Substitutions in a minibinder directed at CymR

The target was the HTH-type transcriptional regulator CymR from Bacillota.

Target sequence: MRLNQATDYAFRAVLYLAKLEPGTIAEAQMIASREDIPMRFLLKIMRSLVQAGIVQSYRGVSGGFALARPAREITLLDVVEAVEGPVSVNRCLLDPEYCNKHGAPCCPVHRALGAVQDALRRELKRYNFAELAGKS

Starting binder sequence: NDEDARKFEEDKGELVEEYRVFLDLYQSDEKAVSDLRFVIRREYPGFSEEQVNRSIDILRRLA

All structures and binding changes described here were computed, not measured.

Step 1. The starting binder, the first template, was changed from Y to L at position 26. The tyrosine had rested against target G63 and F65 and shared a backbone hydrogen bond with G60. Following the substitution, predicted binding was weaker. L26 touched target G64 and F65, but the hydrogen bond disappeared, and binder E30 and K31 lost target V61. An aromatic ring may seat this glycine-rich target loop better.

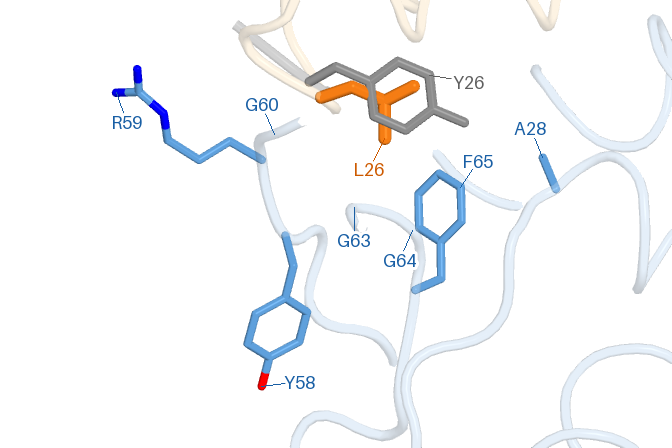
Y to L at position 26 near target G60, G63, G64 and F65, with the old side chain gray, the new one orange and target residues blue. Throughout, dashed lines are the polar contacts of just the one model drawn; only those that persist from model to model count as bonds in the text.

Step 2. D to K at position 11 replaced a salt-bridge partner of target R40. This probably impaired binding relative to the template. K11 made no lasting contact, and R40 also lost its bridges to binder E14 and E18 and its contact with V39. The added positive charge may have repelled the arginine from this acidic cluster.

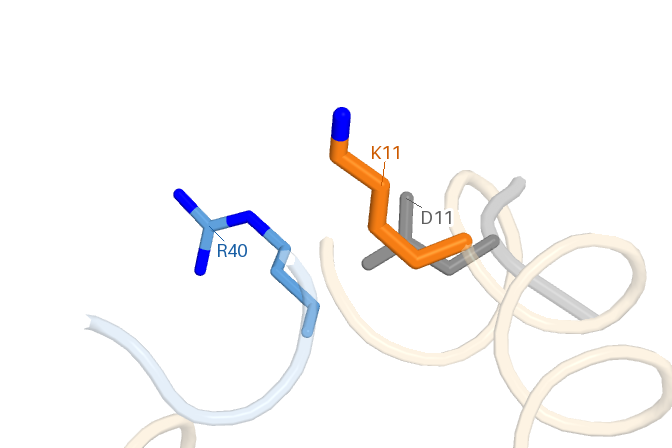
D to K at position 11, with target R40.

Step 3. K to E at position 31 altered a lysine that paired with target E27 and lay against V61 and G63. The simulated variant bound far less favorably than the template. It could not be placed reliably, plausibly because an attraction to target E27 had become a repulsion.

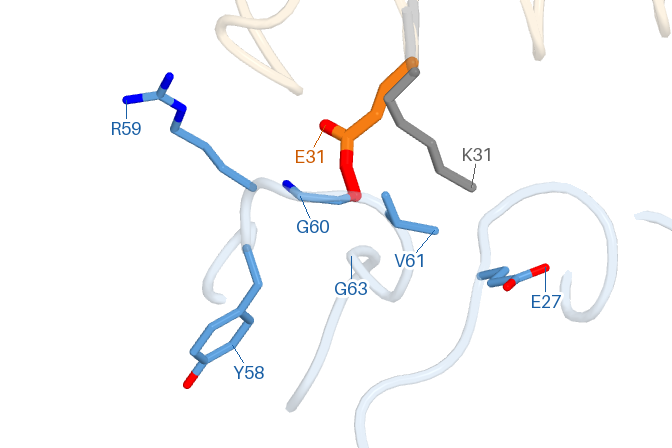
K to E at position 31, with target E27, V61 and G63.

Step 4. Q to Y at position 27, which touched target R59, accompanied K to H at position 31, the partner of target E27. In the model, the pair left the binder much worse at binding. No dependable arrangement emerged. Histidine, shorter and mostly neutral, probably could not maintain the salt bridge, although the tyrosine may have contributed.

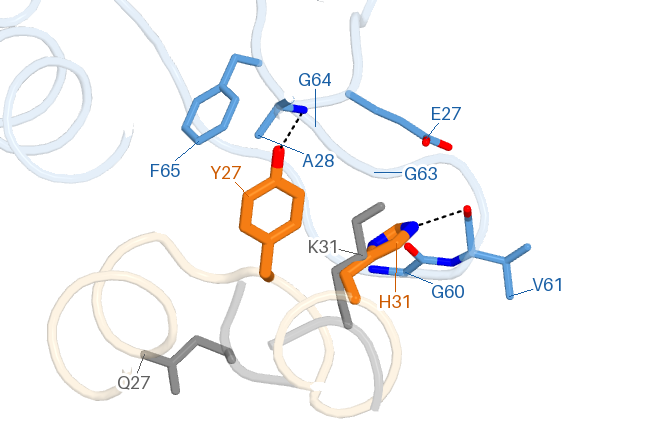
Q to Y at position 27 and K to H at 31, with target E27, V61 and G63.

Step 5. The substitutions were Q to K at position 27, K to D at 31, F to W at 38 and S to D at 48. Binder Q27 had touched target R59, K31 had bridged to target E27, and F38 had covered target Q29 and M39; S48 had no stable partner. The target was predicted to be bound far more weakly than by the template. The geometry was uncertain, with an acid facing target E27 again a possible cause.

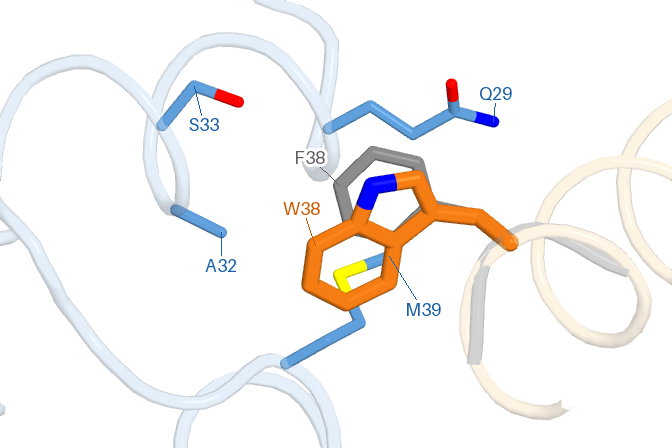
F to W at position 38, overlaid on the template's pose, with target Q29, A32, S33 and M39.

Step 6. D to N at position 11 neutralized a partner of target R40, while F to M at 38 removed the ring lying on target Q29 and M39. Together they probably weakened binding. N11 had no persistent contact and M38 reached only Q29. Binder S34 lost its hydrogen bonds to Q29, and L25 traded packing on target S57 for R47. The ring may have braced the binder's second helix, but its effect was not isolated.

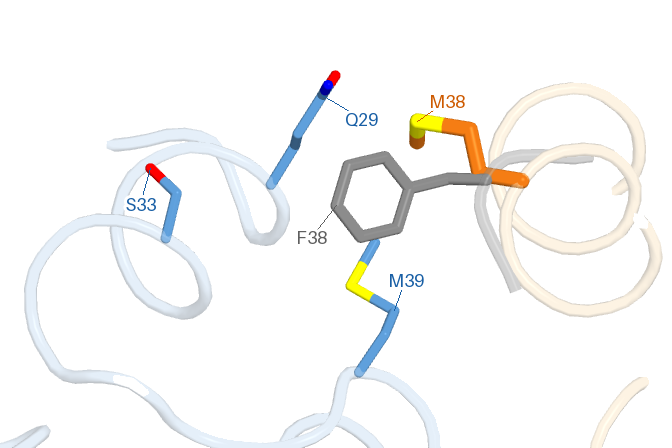
F to M at position 38, with target Q29, S33 and M39.

Step 7. This step combined Q to E at position 27, E to D at 30, K to G at 31 and F to W at 38. The original residues had contacted target R59, V61, E27 and M39, respectively, among others. In simulation, binding was much less favorable than the template's. No trustworthy complex resulted, as with every other replacement of binder K31, though all four changes could have mattered.

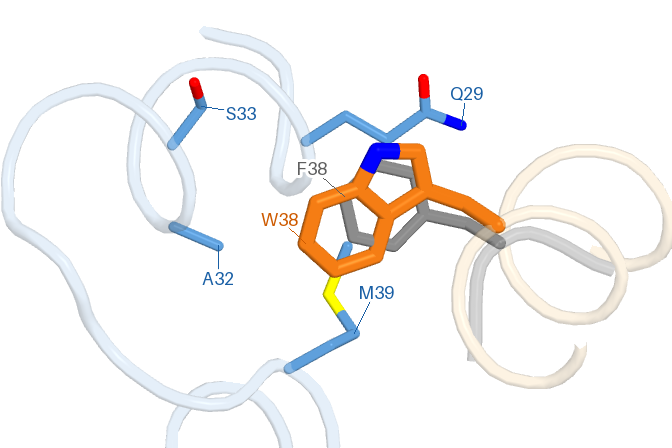
F to W at position 38, with target Q29, A32, S33 and M39.

Step 8. E to Y at position 18 replaced an acid bridged to target R40, and V to I at 39 enlarged a residue touching target M39 and R40. The modelled binder appeared about as good as the template, which was retained. Y18 still lay against R40, I39 touched only M39, and binder L25 no longer packed against target S57. The salt bridge from position 18 seemed dispensable.

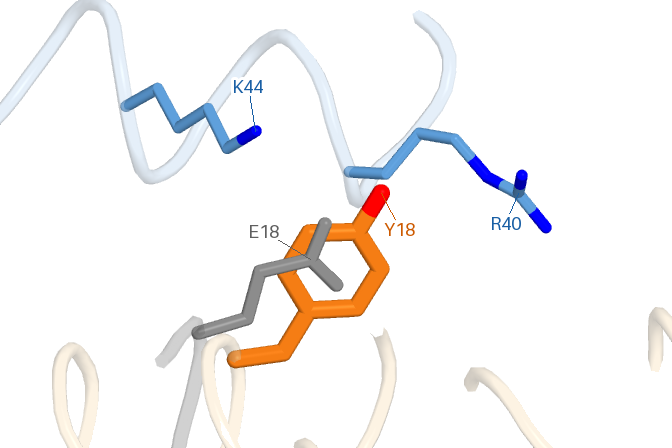
E to Y at position 18, with target R40 and K44.

Step 9. V to I at position 21, which touched target R47, was paired with D to E at 24, which had no stable partner. Following these substitutions, predicted binding improved, and the variant became the template. I21 reached target L43 as well as R47, and E24 formed a salt bridge with R47. One extra carbon in each side chain apparently closed a gap, though their contributions were not separated.

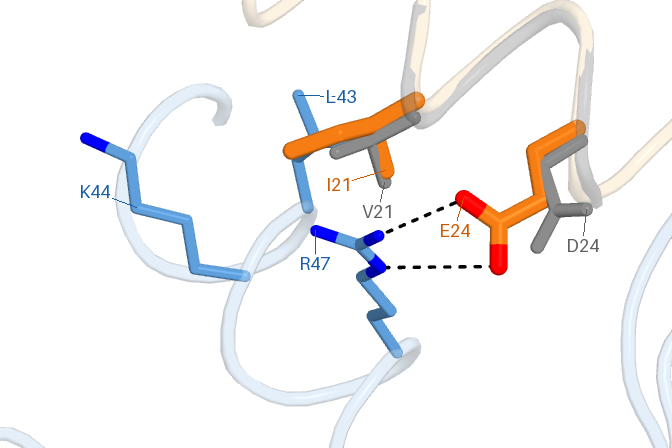
V to I at position 21 and D to E at 24, with target L43, K44 and R47.

Step 10. The substitutions were I to L at position 21, E to W at 30, D to N at 35 and F to E at 38. Binder I21 had touched target L43 and R47, E30 had met target V61, and D35 and F38 had shared target Q29 and M39. The set probably impaired binding severely. Contacts could not be assigned, but a carboxylate would be expected to suit the nonpolar M39 poorly.

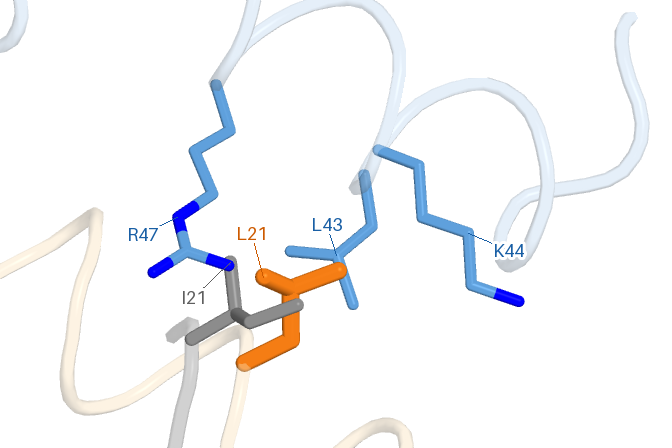
I to L at position 21, overlaid on the template's pose, with target L43, K44 and R47.

Step 11. D to N at position 11, L to N at 25, D to E at 35 and R to V at 42 were made together. On the target, the first had engaged R40, the second S57 and F65, and the third Q29 and M39, while the fourth grazed S33. The simulated variant bound far less favorably than the template. Its placement was unresolved; a polar amide beside target F65 was one plausible cost.

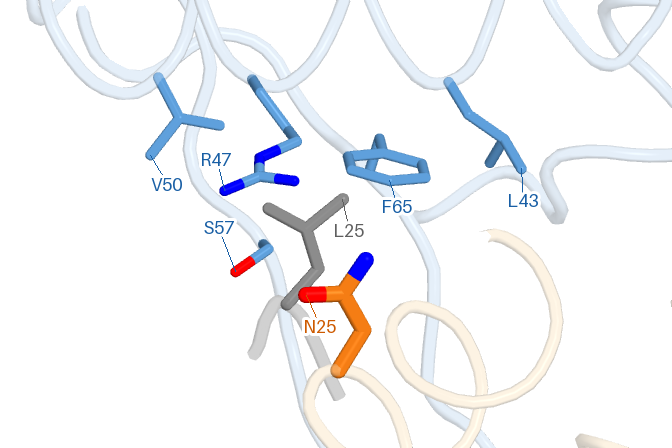
L to N at position 25, with target L43, V50, S57 and F65.

Step 12. This step introduced E to F at position 14, I to F at 21, L to I at 25 and F to W at 38. Their respective target partners had been R40; L43 and R47; S57 and F65; and Q29 and M39. In the model, the binder became much worse at binding. F21 gained target F65 and W38 gained target A32, S33 and a hydrogen bond to Q29. However, F14 only grazed R40, I25 lacked the backbone hydrogen bond to S57, binder E18 lost a bridge to target K44, and binder Y26 left F65. Binder D35 also approached the like-charged target E27. The added bulk may have displaced more useful interactions.

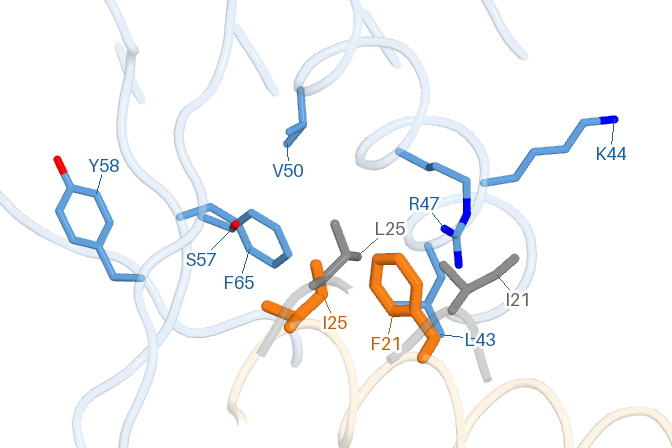
I to F at position 21 and L to I at 25, with target L43, R47, S57 and F65.

Step 13. The template received L to Q at position 15, E to R at 30, F to D at 38 and E to K at 43. Binder L15 had brushed target R40, E43 had lain against it, E30 had touched target V61, and F38 had covered target Q29 and M39. Afterwards, predicted binding fell sharply. No reliable structure was available to explain this, although a lysine near R40 and an acid near M39 were both suspect.

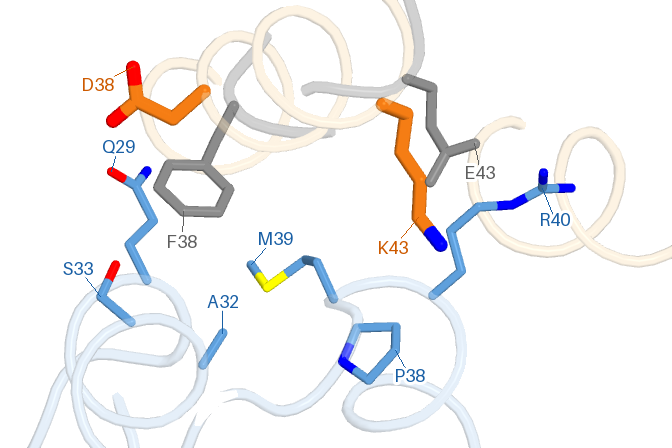
F to D at position 38 and E to K at 43, overlaid on the template's pose, with target Q29, M39 and R40.

Step 14. L to E at position 15 and Q to R at 27 changed residues that had grazed target R40 and rested on target R59, respectively. The pair probably damaged binding greatly. The binder's position was uncertain. R27 may have repelled R59, or a charge at position 15 may have disturbed the binder's own packing.

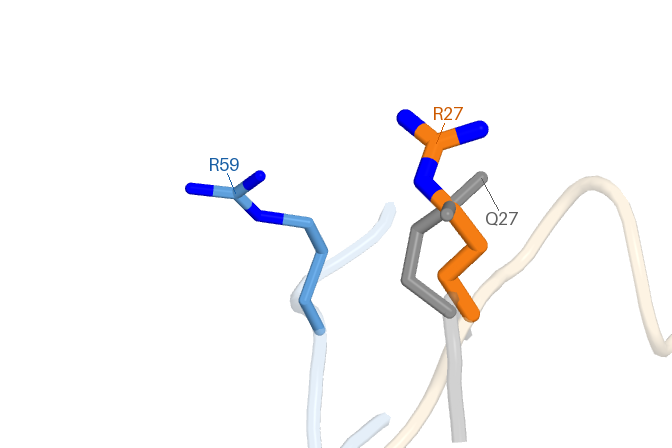
Q to R at position 27, overlaid on the template's pose, with target R59.

Step 15. The substitutions were F to V at position 22, E to W at 24, L to T at 25 and S to L at 28. Their respective target partners had been M39 and L43; R47; S57 and F65; and G60. In simulation, the variant bound much less favorably than the template. No convincing complex formed. Short, branched residues at 22 and 25 may have underfilled the hydrophobic contact, and tryptophan could not form a salt bridge with R47.

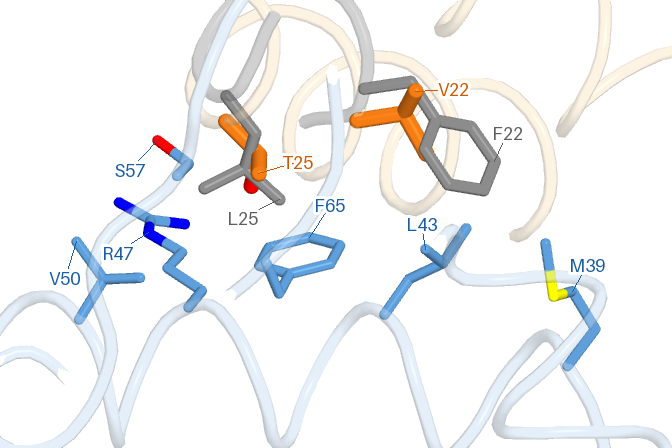
F to V at position 22 and L to T at 25, with target M39, L43, S57 and F65.

Step 16. F to L at position 22 replaced a ring that touched target M39 and L43. In the model, this left the binder better at binding, and it was carried forward. L22 touched only L43, which binder E18 and I21 no longer reached, while binder K31 gained a hydrogen bond to the backbone of target G63. A somewhat smaller hydrophobic residue may have let the binder settle against that loop.

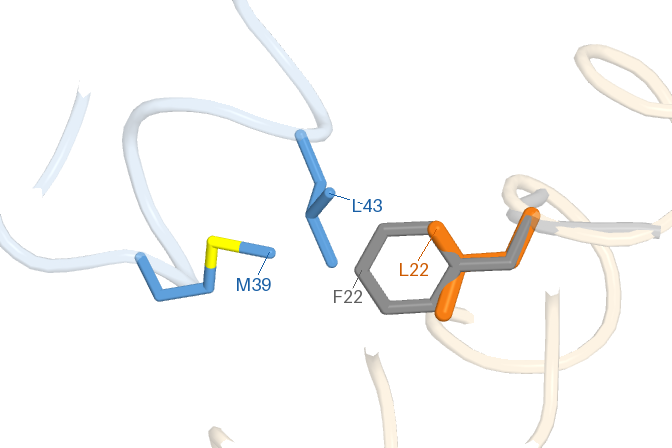
F to L at position 22, with target M39 and L43.

Step 17. This step combined E to A at position 18, R to K at 20, Y to F at 26 and R to E at 42. Binder E18 had bridged target R40 and K44, R20 had no stable partner, Y26 had engaged target G60, G63 and F65, and R42 had grazed target S33. The target was predicted to be bound better, and the variant became the template. F26 kept the tyrosine's contacts and added target G64, and E42 hydrogen-bonded to the backbone of target M39. A18 still touched R40, and K20 remained free. Binder I21 gained target L43 and K44, and E24 packed against target R47, although D11 lost its bridge to R40. Closer packing may explain the gain, which could not be credited to any one substitution.

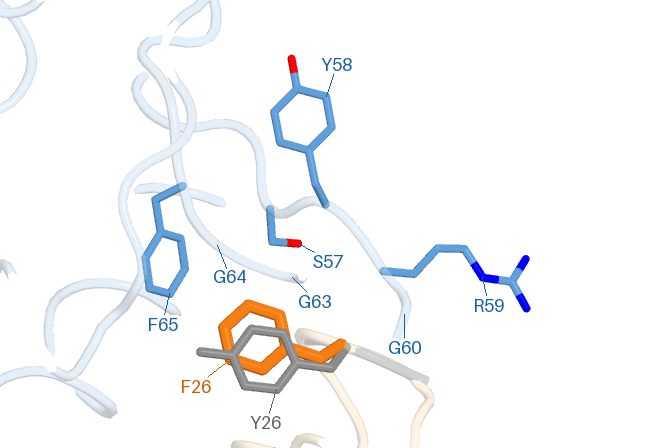
Y to F at position 26, with target G60, G63, G64 and F65.

Step 18. E to L at position 14, I to Y at 21, F to V at 26 and D to Y at 35 were made together. Their respective target partners had been R40; L43, K44 and R47; the glycine-rich loop and F65; and Q29 and M39. The combination probably weakened binding drastically. New contacts could not be established, but removing two interface acids and the ring at 26 was a plausible cause.

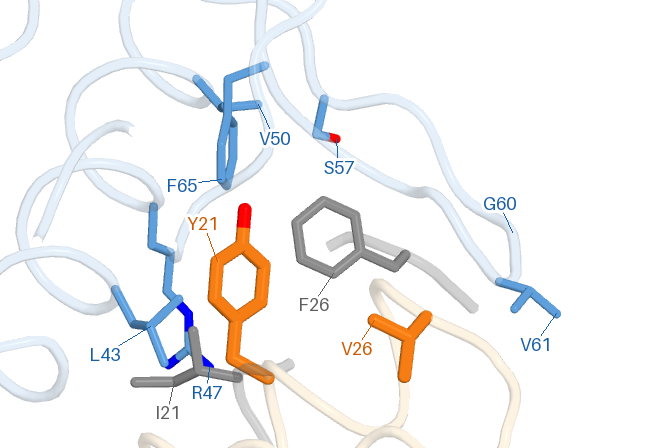
I to Y at position 21 and F to V at 26, with target L43, R47, G60 and F65.

Step 19. L to I at position 15 reshaped a residue that now lay against target R40. The simulated variant bound about as favorably as the template, which was kept. I15 preserved that contact, suggesting that either isomer fitted, although binder E24 lost its packing against target R47.

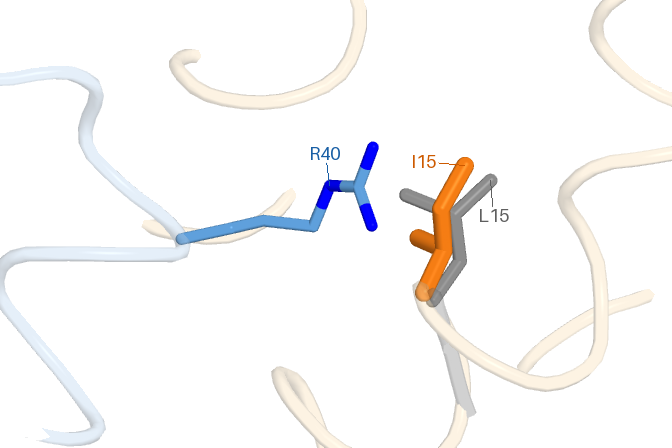
L to I at position 15, with target R40.

The best design came from step 17 and was predicted to bind far better than the start, with a confidently modelled interface. It carried E to A at position 18, R to K at 20, V to I at 21, F to L at 22, D to E at 24, Y to F at 26 and R to E at 42.

Final binder sequence: NDEDARKFEEDKGELVEAYKILLELFQSDEKAVSDLRFVIREEYPGFSEEQVNRSIDILRRLA

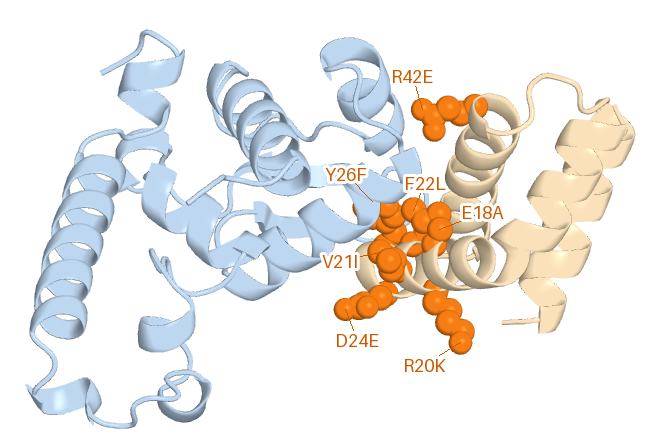
The whole final complex, with the target pale blue, the binder pale orange and side chains that differ from the start as orange spheres.

The predictions favored a first helix presenting medium-sized aliphatic residues, I21, L22 and L25, to the target surface formed by L43, R47, S57 and F65, with an aromatic residue at 26 against the glycine-rich loop. Around this patch they favored complementary charges: binder E14 and E43 for target R40, binder E24 for target R47, and especially binder K31 for target E27. On the second helix, the best design retained S34 and D35 to hydrogen-bond with target Q29, and hydrophobic F38 and V39 to cover target M39, whose backbone E42 engaged. Binder position 18 did not need an acid, and position 15 accepted leucine or isoleucine.

Single substitutions argued against charge reversal at binder positions 11 and 31 and against leucine at 26. Less directly, because the evidence came from combinations, the predictions disfavored large rings at 21, polar or beta-branched residues at 25, and replacement of Q27, D35 or F38.